# Mutations in a minibinder against N-acetylglutamate synthase

The starting design is an 81-residue minibinder that lays its first and third helices against strands and an adjoining loop of N-acetylglutamate synthase from Bacteroidota.

Target sequence: MNKLDFNNKTFSLITNSKNGEVDTETVFEYSQKGNLVTAEYHGGNIRYGKIISVLKSNELHMRYQCITTDDELKAGKAIAEISLNEQGKIKLKLNWEWLGGNQTIGTSEYIEN

Starting binder sequence: QKKKFSAIDWLIEGGIENDPDFLKKLAEILKADLNDPEELKKLYIKGMIYFFDFMSENKVDFESEEEFQELFLEFIKKKVQ

Folding the sequences together gives this model.
């Protein structure tokens, strides 16, 4: 029924439950091959980052890593719930966790540009 | 009709976090103290970074989990030399 296609799509942050390295200037560039959904991102406090995820049911099960503008290496995980808005654009609602340090957790939402 | 082992599925299902034998081997290579919580957290982060590098240079489907883990650990050993 729904055929999700992440190829050649970019995403931007709408909301985040906590301030962090990703902000509204961070841009995520997605690709997809079958159920493998990957992305690269930069902007805000992110110098460069990568995401690997698997599409399962209506969720992306994600692992991500980045280097910040302060040269800090970070990694995390998330589960993203996928929905469409009224214009048919993809919206991702994430429950995320940064690994290392204090194990910061939170939620965020992203929209296809 | 032999089912291939997916390294990506391994990572998503927990990977290093859910494989204490692999974690111990990784710690030996990286000379990390598993009893130090801060070293353990850094080991998880480094392991994930190495996995992303490994995936960019290698196949992601293998004949077995043993084949994957042997090749991944050898990849990491070469990077730390």
């Amino acid at each position: 029924m729904n055929k999700l296609d992440f190829n050649n799509k970019t995403f931007s942050l709408i909301t985040n439950s906590k301030n962090g390295e990703v902000d509204t200037e961070t841009v995520f560039e997605y690709s997809q091959k079958g159920n493998l959904v990957t992305a690269e991102y930069h902007g805000g406090n992110i110098r460069y980052g990568k995401i690997i995820s698997v599409l399962k049911s209506n969720e992306l099960h994600m692992r991500y890593q980045c280097i910040t503008t302060d040269d800090e290496l970070k990694a995390g995980k998330a589960i993203a719930e996928i929905s469409l808005n009224e214009q048919g654009k993809i919206k991702l609602k994430l429950n995320w966790e940064w690994l290392g340090g204090n194990q910061t957790i939170g939620t965020s939402e992203y929209i296809e540009n | 009709q032999k089912k291939k082992f997916s390294a990506i599925d391994w990572l998503i299902e927990g990977g290093i976090e859910n494989d204490p034998d692999f974690l111990k081997k990784l710690a030996e290579i990286l000379k990390a103290d598993l009893n130090d919580p801060e070293e353990l957290k850094k080991l998880y982060i480094k392991g994930m970074i190495y996995f992303f590098d490994f995936m960019s240079e290698n196949k992601v489907d293998f004949e077995s989990e043993e084949e994957f883990q042997e090749l991944f650990l050898e990849f990491i050993k070469k990077k730390v030399q």

In helix 1, binder I8, L11 and I12 cover target L36, V54, H61 and R63. Helix 3 runs from binder K41, beside target G100 and G101, through I45, M48 and I49 to F51, F52 and M55, which gather around target I52. All structures and binding outcomes here are computed predictions, with no measurements behind them.

## 1. I12V/P37E/K41E

Binder I12 rests on target V54 and H61, P37 has no lasting contact, and K41 hydrogen-bonds to the backbone of target G101. The variant is predicted to associate less readily than the starting design. It cannot be placed reliably on the target, so contacts do not explain the loss.

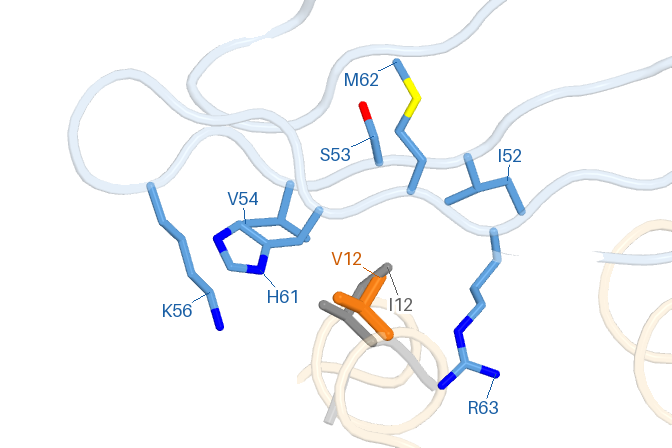
Binder I12V near target V54, H61 and R63, with the old side chain gray, the new one orange and target residues blue. Here and below, any dashes link polar atoms that lie close in one sampled model; a bond that most other predictions lack is treated as absent in the text.

## 2. I12L

Besides its packing, binder I12 hydrogen-bonds through its backbone to target R63. With I12L, the predicted hold on the target loosens. The bound arrangement is uncertain, but since the two residues are isomers, side-chain shape may matter here.

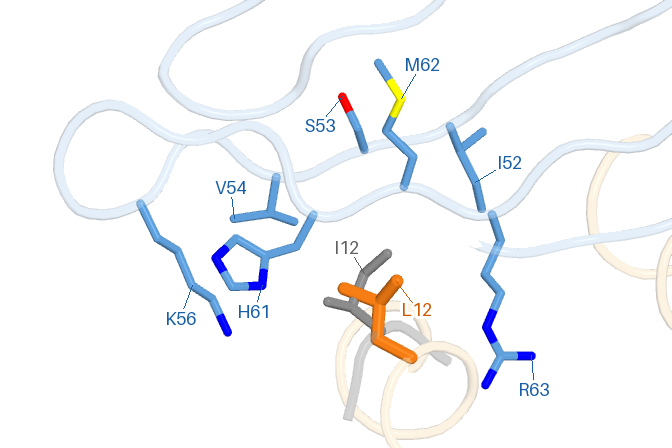
Binder I12L beside target V54, H61 and R63.

## 3. D9A/L11M/F51L

Binder D9 grazes target V54, L11 lies against target R63, and F51 meets target I52. The computed binding is much looser, and the starting design stays. No dependable structure emerges to show which mutation is responsible.

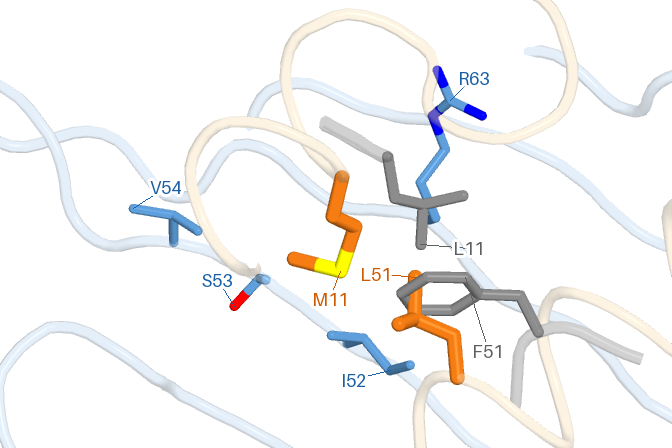
Binder L11M and F51L with target I52, V54 and R63.

## 4. M48Q

Binder M48 sits mid-interface against target R63 and A75. Per the model, M48Q greatly boosts affinity, making this the best design so far. Q48 still lies against target R63 and now hydrogen-bonds to it and to the backbone of Y64 and G76. Binder F52 also reaches target R63. The amide probably satisfies polar groups on the strands that methionine can only cover.

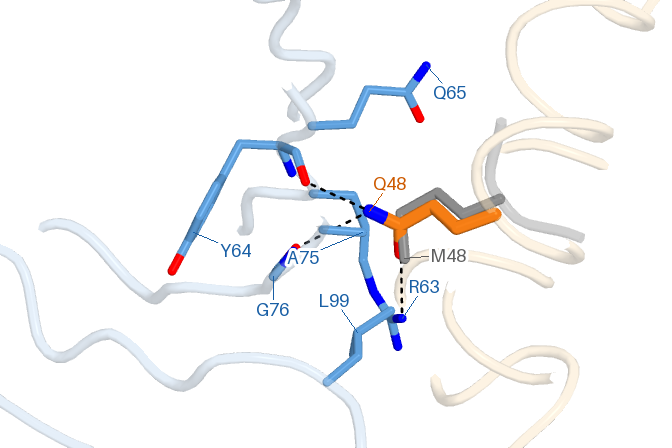
Binder M48Q among target R63, Y64, A75 and G76.

## 5. E17Y

Binder E17, in a loop, forms salt bridges with target R63 and K77. As modelled, the variant is a much weaker binder than the best design so far. Y17 contacts target L99 instead, and this nonpolar contact apparently cannot replace two charge pairs.

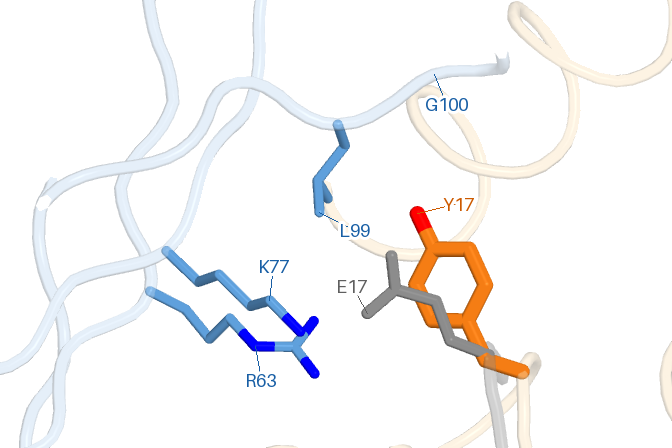
Binder E17Y with target R63, K77 and L99.

## 6. I12E/I49V/Y50F

Binder I12 touches target H61, I49 covers target Q65 and L73, and Y50 makes no stable contact. With these mutations, the complex is expected to be far less stable. E12 forms a salt bridge with target K56, V49 keeps the same partners, and F50 gains none. Binder I8 loses target L36 and binder M55 loses target I52, suggesting that the lost packing outweighs the new charge pair.

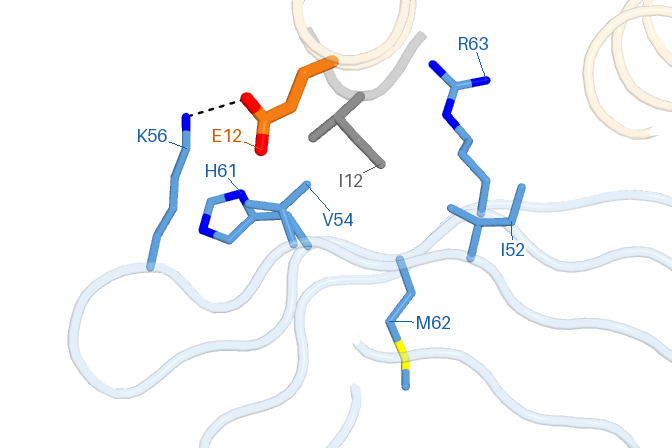
Binder I12E near target V54, K56 and H61.

## 7. I12F/Y44I/I49T

Binder I12 again starts on target H61 and I49 on target Q65 and L73, while Y44 brushes target L99. The variant is predicted to associate far less readily. F12 spreads over target I52 to V54 and H61 to R63, I44 meets target L99, and T49 hydrogen-bonds to target Q65 but leaves L73. Binder I8 loses target L36, so the bulky ring may displace helix 1, though its effect is not isolated.

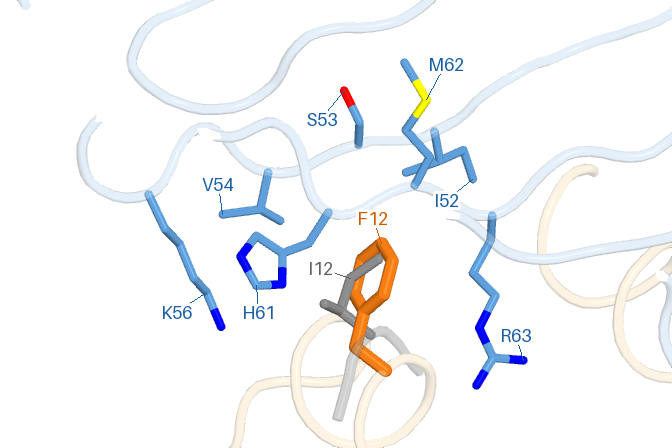
Binder I12F with target I52, V54, H61 and R63.

## 8. D9H/L11F/I12V

Binder D9 skims target V54, L11 contacts target I52 and R63, and I12 touches target H61. The modelled grip on the target loosens. H9 and V12 both reach target V54, but F11 lacks the contact with target I52 and the backbone hydrogen bond to R63, which may account for the decline.

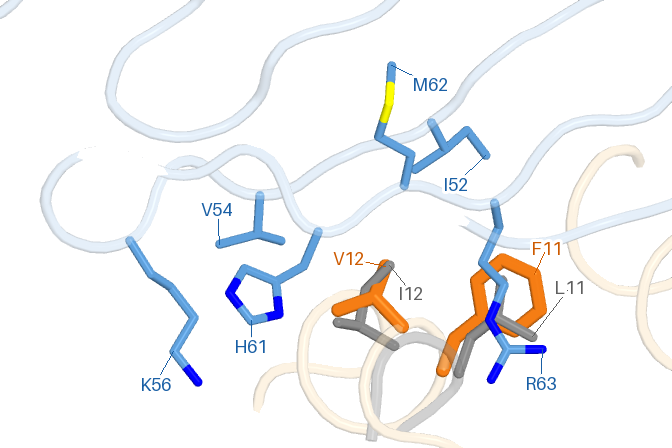
Binder I12V and L11F beside target I52, V54, H61 and R63.

## 9. D9F/E17D/F52Y

Binder D9 lies at the edge of target V54, E17 pairs with target R63 and K77, and F52 nestles among target K50, I51, I52, R63 and Q65. Binding is predicted to be much looser. The binder's placement is too uncertain to reveal a cause.

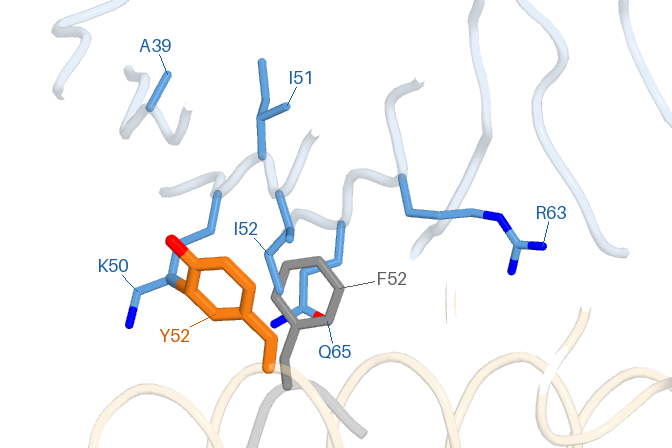
Binder F52Y among target K50, I51, I52 and Q65.

## 10. E13D/P37E/I49A

Binder E13 only just reaches target K56, P37 has no regular partner, and I49 covers target Q65 and L73. According to the model, affinity rises, and all three mutations are carried forward with M48Q. D13 forms a salt bridge with target K56, while E37 stays unengaged. A49 keeps both partners and adds a backbone hydrogen bond to target Q65. Binder I12 and I45 also gain contacts, so the smaller alanine may let the helices settle closer, although no mutation can be credited alone.

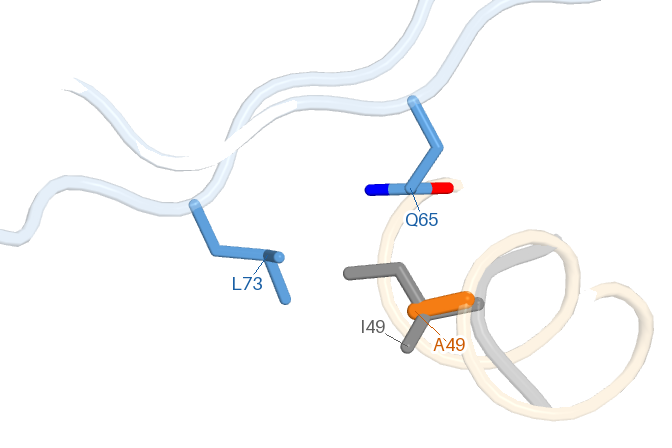
Binder I49A beside target Q65 and L73.

## 11. I45V/V60A/F62Y

Binder I45 sits against target L73, K74, A75 and L99, whereas binder loop residues V60 and F62 make no lasting contact. The variant is modelled as a stronger binder and becomes the best design so far. V45 keeps the same neighbours, and A60 and Y62 acquire none. Binder I8 gains target I52 and K41 gains target Q103, while binder F51 leaves target I52. A small shift in seating is plausible, but the contacts do not settle the cause.

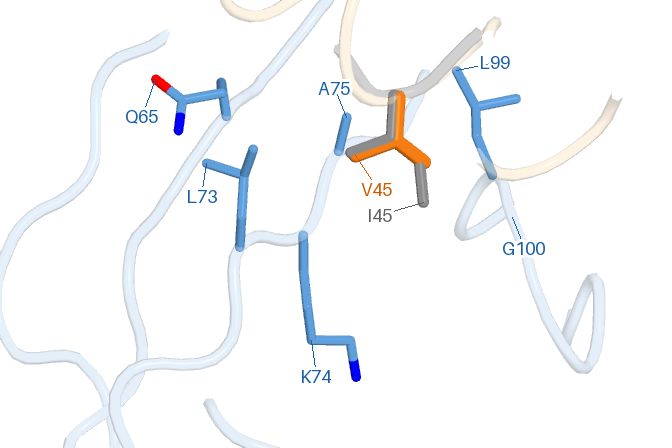
Binder I45V with target L73, K74, A75 and L99.

## 12. E17D/E38L/V45L

Binder E17 pairs with target R63, E38 grazes target G101, and V45 spans target L73 to A75 and L99. The resulting complex is expected to be less stable. D17 bridges target R63 and K77, and L38 meets target G101, but L45 trades target K74 and A75 for G100. Binder Q48 and A49 also lose packing, so the longer leucine may lift helix 3 off the strands.

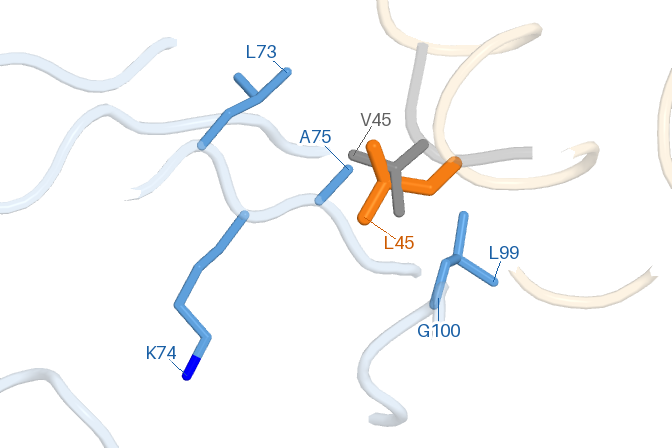
Binder V45L near target L73, A75, L99 and G100.

## 13. I8E/L11Y/E17D

Binder I8 lies on target L36 and I52, while L11 and E17 both engage target R63. Predicted association is far poorer. No trustworthy bound structure results, though a charge facing two nonpolar target residues is one plausible cost.

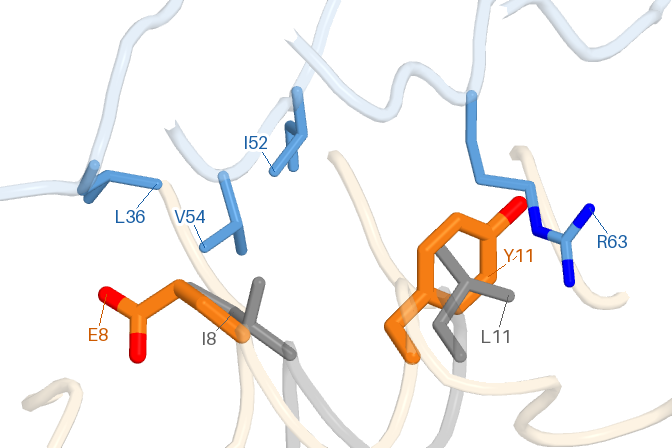
Binder I8E and L11Y with target L36, I52 and R63.

## 14. Q48N/A49V/F52Y

Binder Q48 hydrogen-bonds to target R63, Y64 and G76, A49 touches target Q65 and L73, and F52 spans target K50 to I52 and R63 to Q65. The computed hold loosens sharply. N48 keeps only the bond to target R63, probably being too short to reach the strand backbone. V49 loses target L73, and Y52 bonds to the backbone of target I51 but leaves R63 and Y64. Any of these losses could contribute.

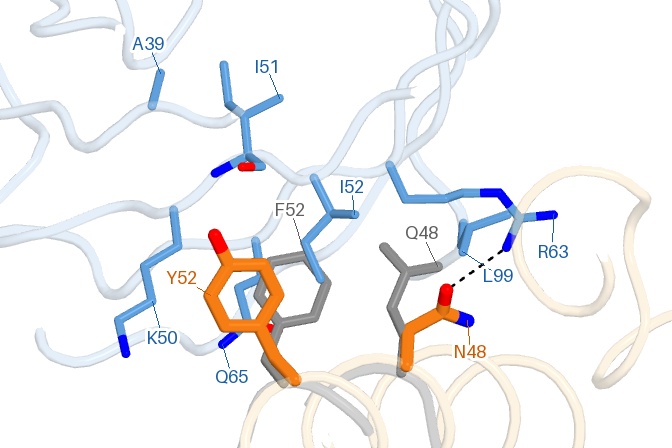
Binder F52Y and Q48N among target I51, I52, R63 and Q65.

## 15. A49P/F52L/M55I

Binder A49 adjoins target Q65 and L73, F52 straddles two target strands, and M55 touches target I52. Binding is expected to be much looser. P49 keeps its neighbours, L52 retains only target I52 and Q65, and I55 loses steady contact. Reduced packing is a likely cause, and proline may also distort helix 3.

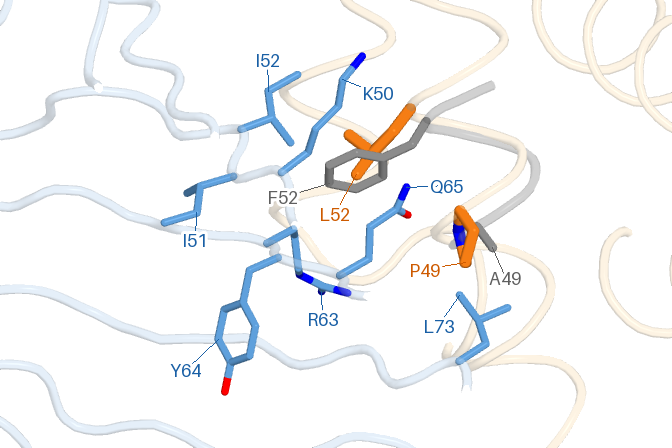
Binder F52L and A49P with target I52, Q65 and L73.

## 16. K41T

Binder K41 runs along target G100, G101 and Q103 and hydrogen-bonds to the G101 backbone. In the model, K41T lowers affinity. T41 keeps that bond but packs only against target G100, and target L99 contacts binder Q48 in place of V45. Lysine's length therefore seems useful for covering this loop.

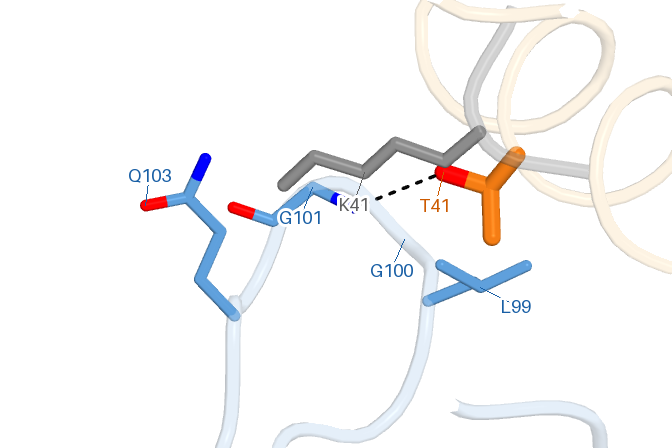
Binder K41T beside target G100, G101 and Q103.

## 17. F52L

Binder F52 covers target K50 to I52 and R63 to Q65. The modelled variant is a much weaker binder. L52 reaches only target I52 and Q65, and binder I12, K41 and A49 also lose contacts. This single mutation suggests that the broad, flat ring helps seat the whole interface.

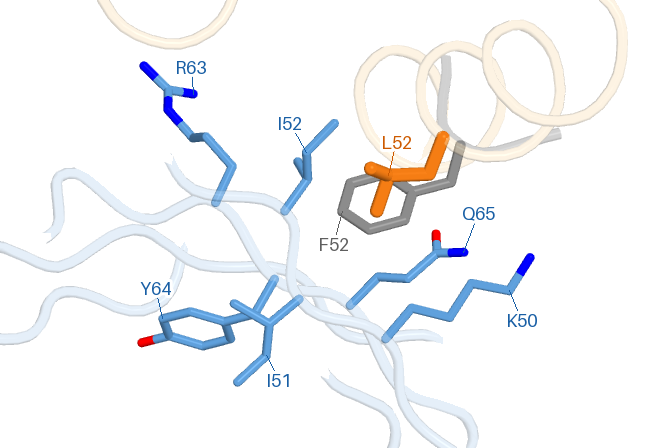
Binder F52L among target K50, I52, R63 and Q65.

## The final design and what the target favors

The best design overall comes from step 11 and carries E13D/P37E/I45V/M48Q/I49A/V60A/F62Y. It is predicted to bind far better than the starting design, with a confidently modelled interface.

Final binder sequence: QKKKFSAIDWLIDGGIENDPDFLKKLAEILKADLNDEEELKKLYVKGQAYFFDFMSENKADYESEEEFQELFLEFIKKKVQ

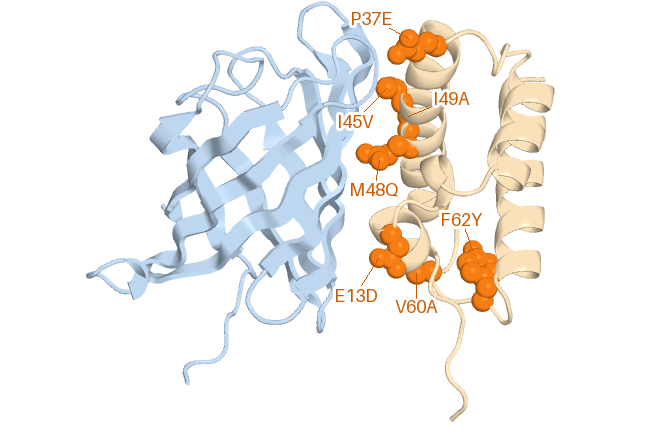
The final complex, with the target pale blue, the binder pale orange and side chains that differ from the start as orange spheres.

The predictions most clearly favor glutamine at binder position 48, bonding to target R63 and the strand backbone, and phenylalanine at 52, lying across two strands. Single mutations also support an acidic residue at binder 17 facing target R63, isoleucine over leucine at 12, and a long lysine at 41 along the target's glycine loop. Combined mutations point less directly to compact valine and alanine at binder 45 and 49, aspartate at 13 opposite target K56, and aliphatic residues at 8 and 11.

The predictions disfavor leucine at binder 52, tyrosine at 17 and threonine at 41. Designs with a shorter amide at 48, leucine at 45, proline at 49, acids at 8 or 12, or aromatic rings at 11 or 12 also fare worse, even when they gain new contacts.